Designing an antibody Fv against a Bradyrhizobium CHRD domain protein

The target is a CHRD domain-containing protein from Bradyrhizobium, possibly a single domain of it. The site consists mostly of strands and loops, with a short helical stretch.

Target sequence: MSRLQGTYVNDNIGAKLVISQANDSNGQITAASISYNGHNYPATGHYHFKNSTGPTTVAVLTGLDDSTGYVALSLTAENQEFKRLKSFGGLVNFNAETIGIGGAFIRQ

Starting Fv: VH: QVQLVQSGAEVKKPGASVKVSCKAFGYTFTFYAIHWVRQAPGQGLEWVGWINPNSGKTNYAQKFQGRVTMTRDTSISTAYMELSRLRSDDTAVYYCARINPETQTFDIWGQGTMVTVSS VL: DIQMTQSPSSVSASVGDRVTIACRASESIDDFLNWYQQRPGKAPQLLIYADDILQSGVPSRFSGSGSGTDFTLTINSLQPEDFATYYCQQDYKSRLTFGGGTKLEIK

Antibody residues carry H: for the heavy chain or L: for the light chain, and target residues have no prefix. Numbering is sequential along each chain and follows no antibody scheme. Every structure here is predicted, and every verdict on binding is computed from those structures rather than measured. Each design is made from and compared with the baseline, the best design so far.

Q: Design 1 makes the edit H:F31W in CDR-H1. The phenylalanine rests against Y36, H39, V92, F94, E97 and I99. What does a larger ring do?

A: Predicted binding is about the same. Tryptophan keeps the hydrophobic contacts, leaves H39 and E97, and adds a backbone hydrogen bond to N37. The patch seems to accept extra bulk without rewarding it.

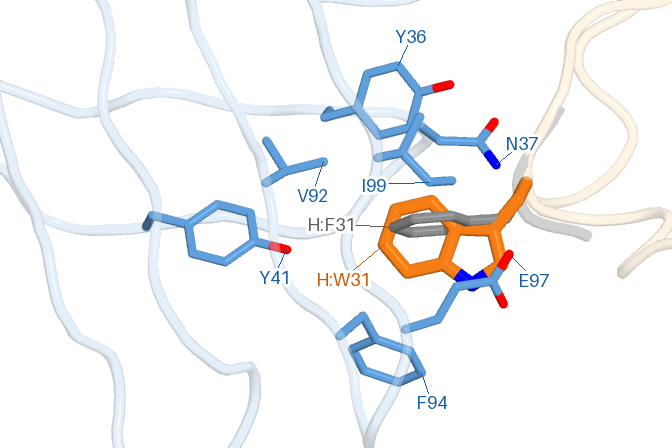
H:F31W, with the old side chain gray, the new one orange, and target residues including Y36, F94 and I99 blue. Each close-up shows one of several predicted models, with close polar atoms joined by dashes; the discussion ignores those that don't recur across predictions.

Q: Design 2 combines H:N52V and H:N54L in CDR-H2, where both asparagines hydrogen bond to N37. How do nonpolar replacements fare?

A: They leave predicted binding essentially unchanged. Both still touch N37, and leucine also reaches G38 and H39, which may offset the lost hydrogen bonds.

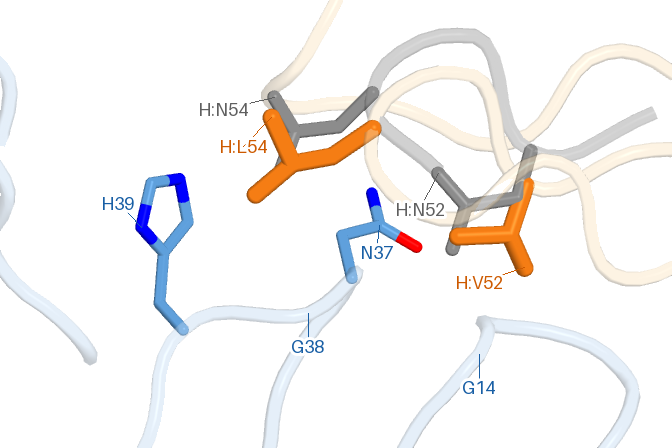
H:N52V and H:N54L beside G14, N37, G38 and H39.

Q: Design 3 tries H:T28N in CDR-H1, where threonine hydrogen bonds to E97. What follows?

A: Little changes in predicted binding. Asparagine only grazes E97, suggesting that this hydrogen bond contributes little.

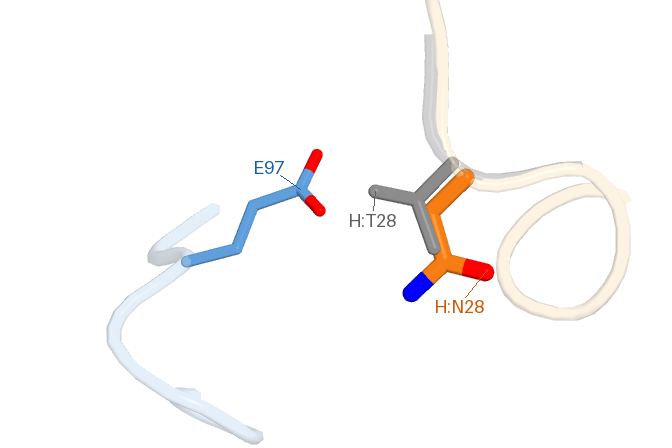
H:T28N near E97.

Q: Design 4 introduces L:K93T in CDR-L3. The lysine hardly reaches N12. What does a short, neutral side chain do?

A: It is predicted to boost binding, and L:K93T joins the baseline. The threonine backbone hydrogen bonds to N12, L:Y92 now bonds to R84 through its backbone, and L:D30 no longer sits close to the like-charged E78. The gain may come from a better-seated loop.

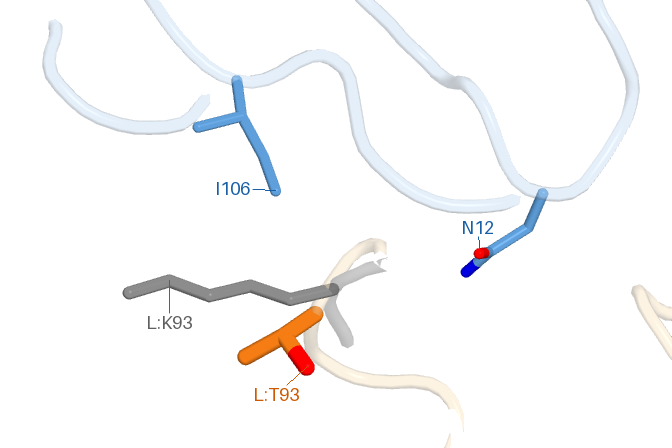
L:K93T with N12 and I106.

Q: Design 5 carries L:D91S in CDR-L3, where the aspartate backbone hydrogen bonds to N12. Does the side chain matter?

A: The edit is predicted to diminish binding. Serine keeps the backbone bond, but H:Q104 trades its bond to N10 for one to G102, and L:Y92 reverts to its earlier bond with R84. Aspartate may help position these neighbors.

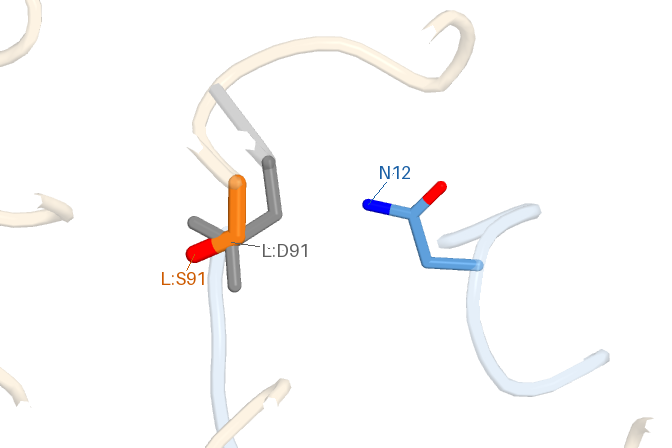
L:D91S beside N12.

Q: Design 6 pairs H:F31Y with L:Y92V. The phenylalanine occupies the patch around F94, while the CDR-L3 tyrosine lies against R84 and bonds to it. What is the effect?

A: Predicted binding holds roughly steady. H:Y31 gains a hydrogen bond to N95 but stops packing against Y36, H39 and V92. Valine still touches R84, without the bond. Gains and losses may cancel.

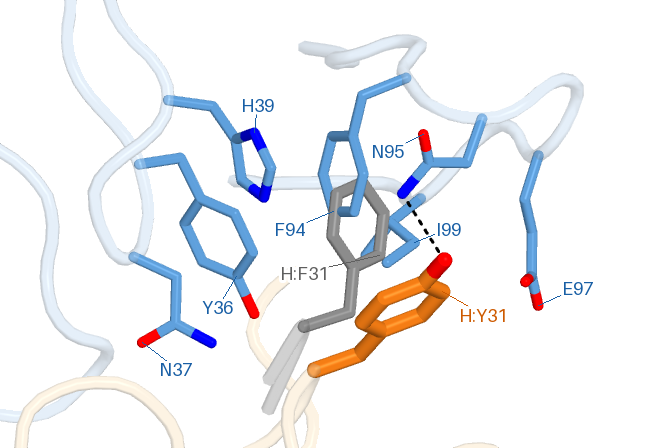
H:F31Y among Y36, F94, N95, E97 and I99.

Q: Design 7 uses H:T28H, replacing the threonine that bonds to E97. How does a ring fare here?

A: It makes no clear difference to predicted binding. Histidine keeps the bond and leans on E97, again suggesting a tolerant position.

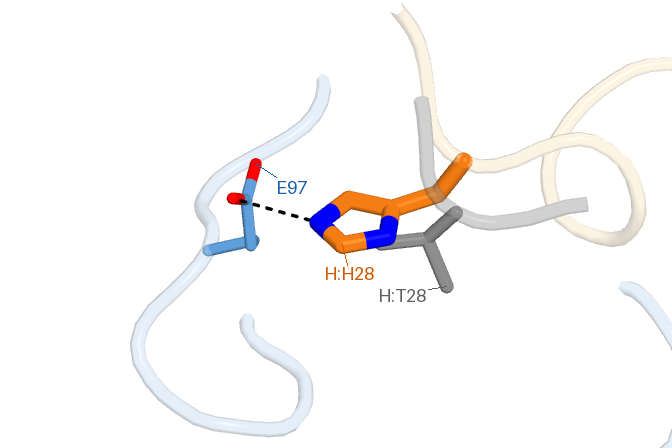
H:T28H near E97.

Q: Design 8 combines H:N52D with L:D30T. In the current baseline, the asparagine only brushes G14 and N37, while the CDR-L1 aspartate forms a salt bridge with K86. What happens when the charge moves?

A: Together the edits are predicted to diminish binding. H:D52 makes only faint contact with N37, and L:T30 gives up the salt bridge and merely skims E78. Losing that charge pair is a plausible cause, though neither edit is isolated.

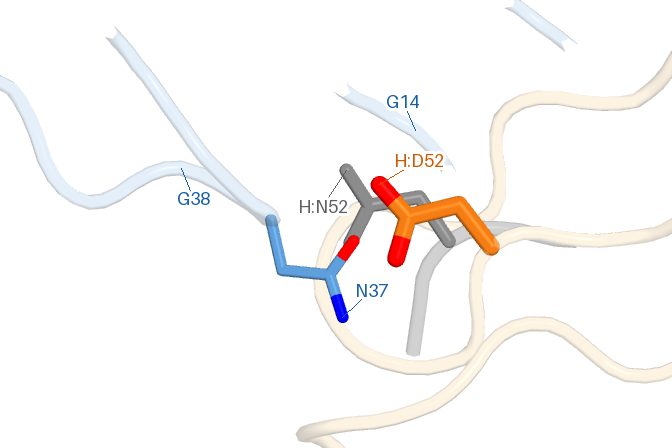
H:N52D with G14, N37 and G38.

Q: Design 9 makes H:I99F in CDR-H3 and L:Y92Q. The isoleucine contacts I13, and the tyrosine lies along R84. How does the pair compare?

A: Diminished binding is the prediction. Phenylalanine touches both N12 and I13, but glutamine nearly loses R84, and H:Q104 loses its bond to N10. Either crowding near the helix or poorer cover of R84 could be responsible.

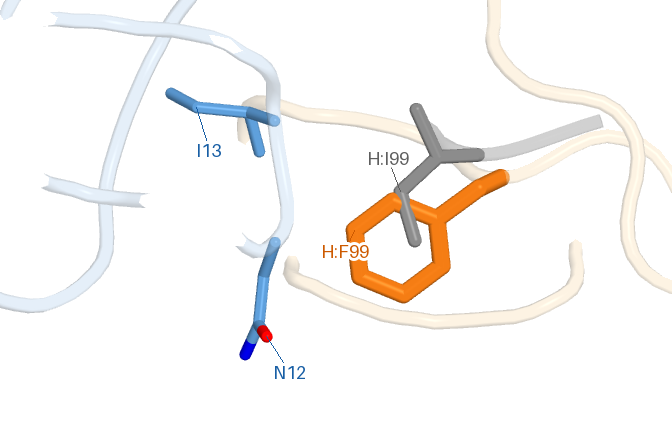
H:I99F beside N12 and I13.

Q: Design 10 joins H:E102D with L:D30P. The CDR-H3 glutamate pairs backbone to backbone with G100, and L:D30 bridges to K86. What results?

A: This combination is predicted to diminish binding. H:D102 preserves the G100 contacts, whereas proline has no stable contact with the target. As in design 8, the missing salt bridge is a likely but unproven explanation.

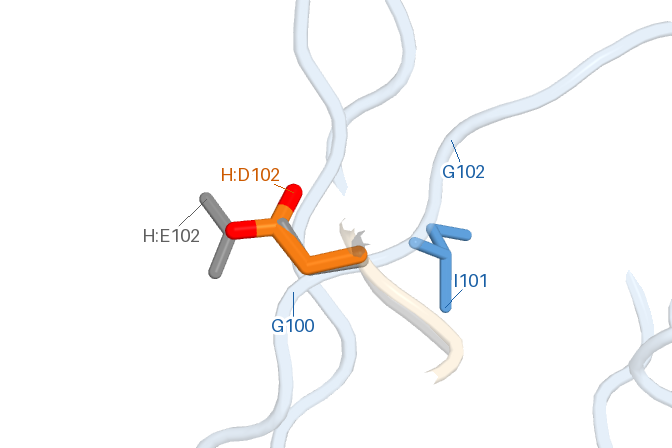
H:E102D alongside G100, I101 and G102.

Q: Design 11 has H:Q104N and L:S94H. The CDR-H3 glutamine bonds to N10 and touches I13 and G103, while the CDR-L3 serine grazes D11 and N12. Does the balance shift?

A: Predicted binding stays about level. Asparagine bonds to the G102 backbone instead, and histidine spreads over V9 through N12 and I106. That added contact may be offset by L:D91 and L:T93 losing their backbone bonds to N12.

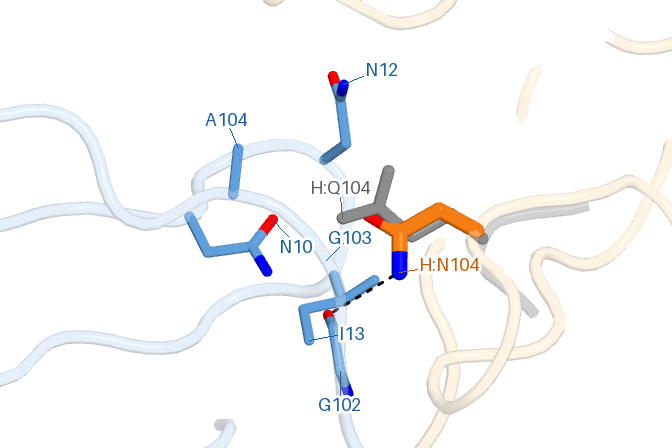
H:Q104N with N10, I13, G102 and G103.

Q: Design 12 makes H:N54V alone, replacing an asparagine that bonds to the N37 backbone. What does valine do?

A: The prediction is about the same binding. Valine rests against N37 and G38, so nonpolar contact can apparently stand in for the bond.

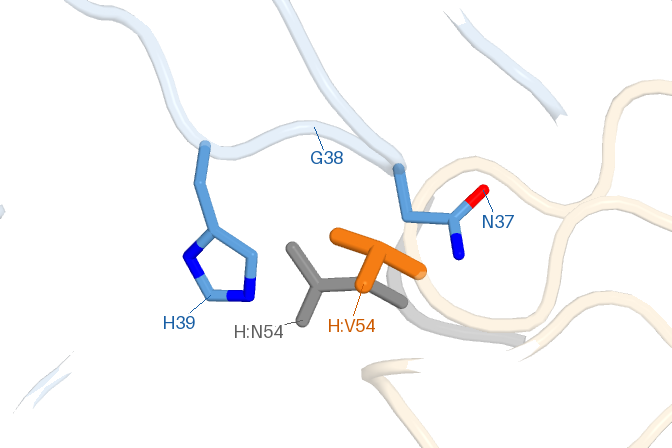
H:N54V near N37, G38 and H39.

Q: Design 13 combines H:A33F in CDR-H1 with L:S94T. The alanine scarcely meets N37, and the serine only brushes D11 and N12. What do larger residues bring?

A: They are predicted to boost binding, and both enter the baseline. Phenylalanine covers N12, I13 and G14, the threonine backbone bonds to N12, and H:W50 also gains a bond to N12. A closer fit around the helix probably outweighs a lost salt bridge between H:K57 and D11, though the credit cannot be divided between the edits.

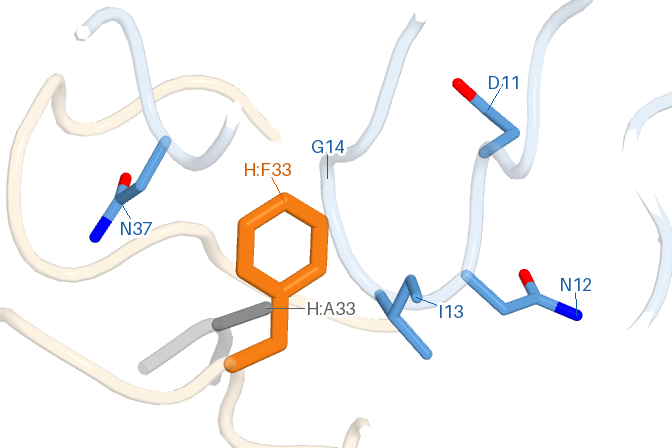
H:A33F with D11, N12, I13, G14 and N37.

Q: Design 14 pairs H:N54L with H:P101V. The asparagine bonds to N37, while the CDR-H3 proline sits against I13 and Y36 and shares a backbone hydrogen bond with G102. How does this fare?

A: The pair is predicted to diminish binding sharply. Leucine touches N37 without the bond, valine keeps the proline's contacts, and the salt bridge from L:D30 to K86 disappears. These contacts hardly explain so large a drop. Since H:N54L is tolerated in design 2, losing proline's rigidity is a reasonable suspicion, but that edit is never tested alone.

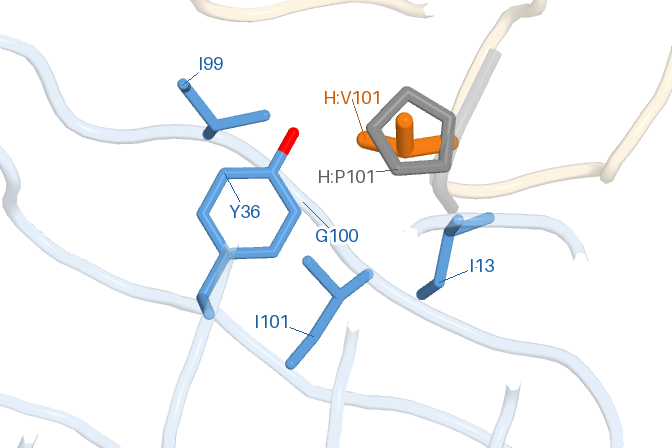
H:P101V among I13, Y36, I99, G100 and I101.

Q: Design 15 carries H:Y32F and H:N52G. The CDR-H1 tyrosine contacts the target's I99, and the asparagine now bonds to N37. What does removing their polar groups do?

A: It is predicted to diminish binding. Phenylalanine retains I99, but glycine loses touch with the target. Valine is tolerated at H:52 in design 2, so lost bulk or added flexibility may matter more than the bond. The missing tyrosine hydroxyl could also contribute.

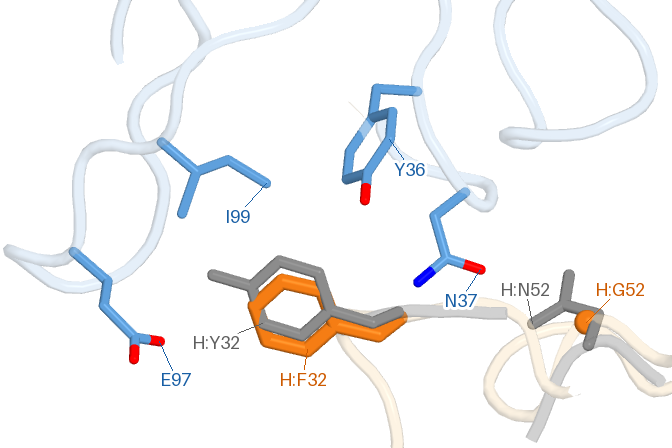
H:Y32F and H:N52G with Y36, N37, E97 and I99.

Q: Design 16 tries L:Y92E. The tyrosine lies against R84 and bonds to it through its backbone. How does an acid suit this arginine?

A: The edit is predicted to diminish binding. Glutamate forms a salt bridge with R84, as does L:D30, but the packing and backbone bond are gone. Nonpolar contact seems more valuable here than charge, which fits the valine and glutamine designs too.

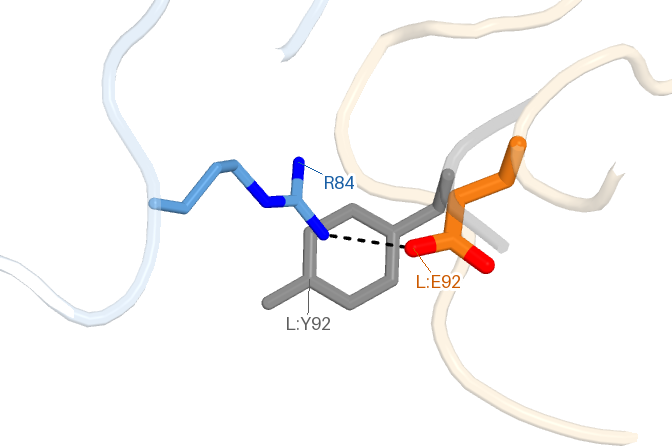
L:Y92E beside R84.

Q: Design 17 combines H:F31N with L:F32Y. H:F31 touches F94, E97 and I99, while L:F32 in CDR-L1 touches K86 and A104. What comes of making both more polar?

A: A boost to binding is predicted, and both edits are kept. Asparagine retains F94 and I99 and hydrogen bonds to N95 and E97, although H:T28 loses its E97 bond. L:Y32 extends its contact to R84. Either the new bonds or the broader packing could account for the gain.

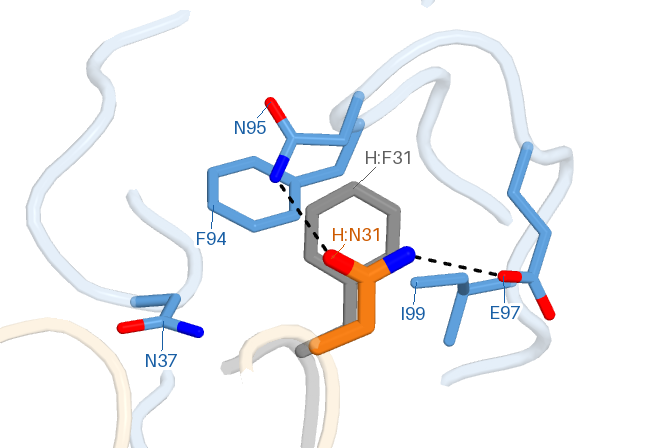
H:F31N with N37, F94, N95, E97 and I99.

Design 17 is the best overall. It carries H:F31N, H:A33F, L:F32Y, L:K93T and L:S94T, which together are predicted to boost binding greatly over the start, with a confidently modelled interface.

Final Fv: VH: QVQLVQSGAEVKKPGASVKVSCKAFGYTFTNYFIHWVRQAPGQGLEWVGWINPNSGKTNYAQKFQGRVTMTRDTSISTAYMELSRLRSDDTAVYYCARINPETQTFDIWGQGTMVTVSS VL: DIQMTQSPSSVSASVGDRVTIACRASESIDDYLNWYQQRPGKAPQLLIYADDILQSGVPSRFSGSGSGTDFTLTINSLQPEDFATYYCQQDYTTRLTFGGGTKLEIK

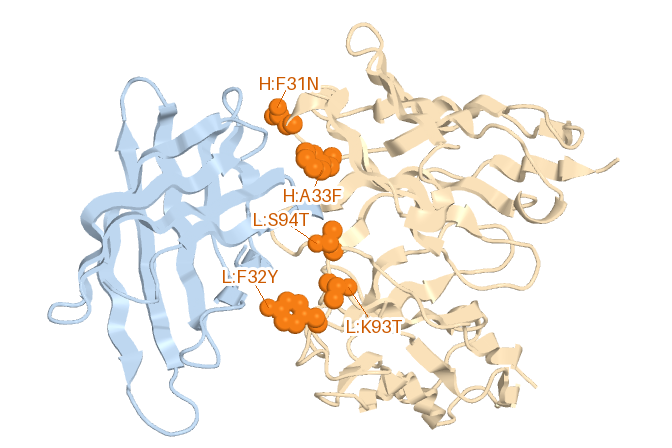
The final complex, with the target pale blue, the binder pale orange, and side chains that differ from the start as orange spheres.

The predictions favor a binder that closely surrounds the helix at D11, N12 and I13. In the best design, H:F33, H:H35, H:W50 and H:I99 line it, and CDR-L3 offers N12 a backbone hydrogen bond. That loop does best with aspartate at L:91 and threonine at L:93 and L:94, although only L:K93T shows a gain on its own.

Along G100 to G102, the models favor backbone pairing with CDR-H3, with proline kept at H:101. Near R84 and K86, they favor aromatic rings at L:32 and L:92, with acids at L:30 and L:31. H:31 accepts aromatic rings, but the best combination has an asparagine that touches F94 and I99 while bonding to N95 and E97. H:28 and H:54 appear tolerant.

The predictions argue against serine at L:91 and against trading the packing at L:92 for a salt bridge. On the weaker evidence of paired edits, they also discourage replacing H:P101, removing the acid at L:30, enlarging H:I99, or placing glycine or aspartate at H:52.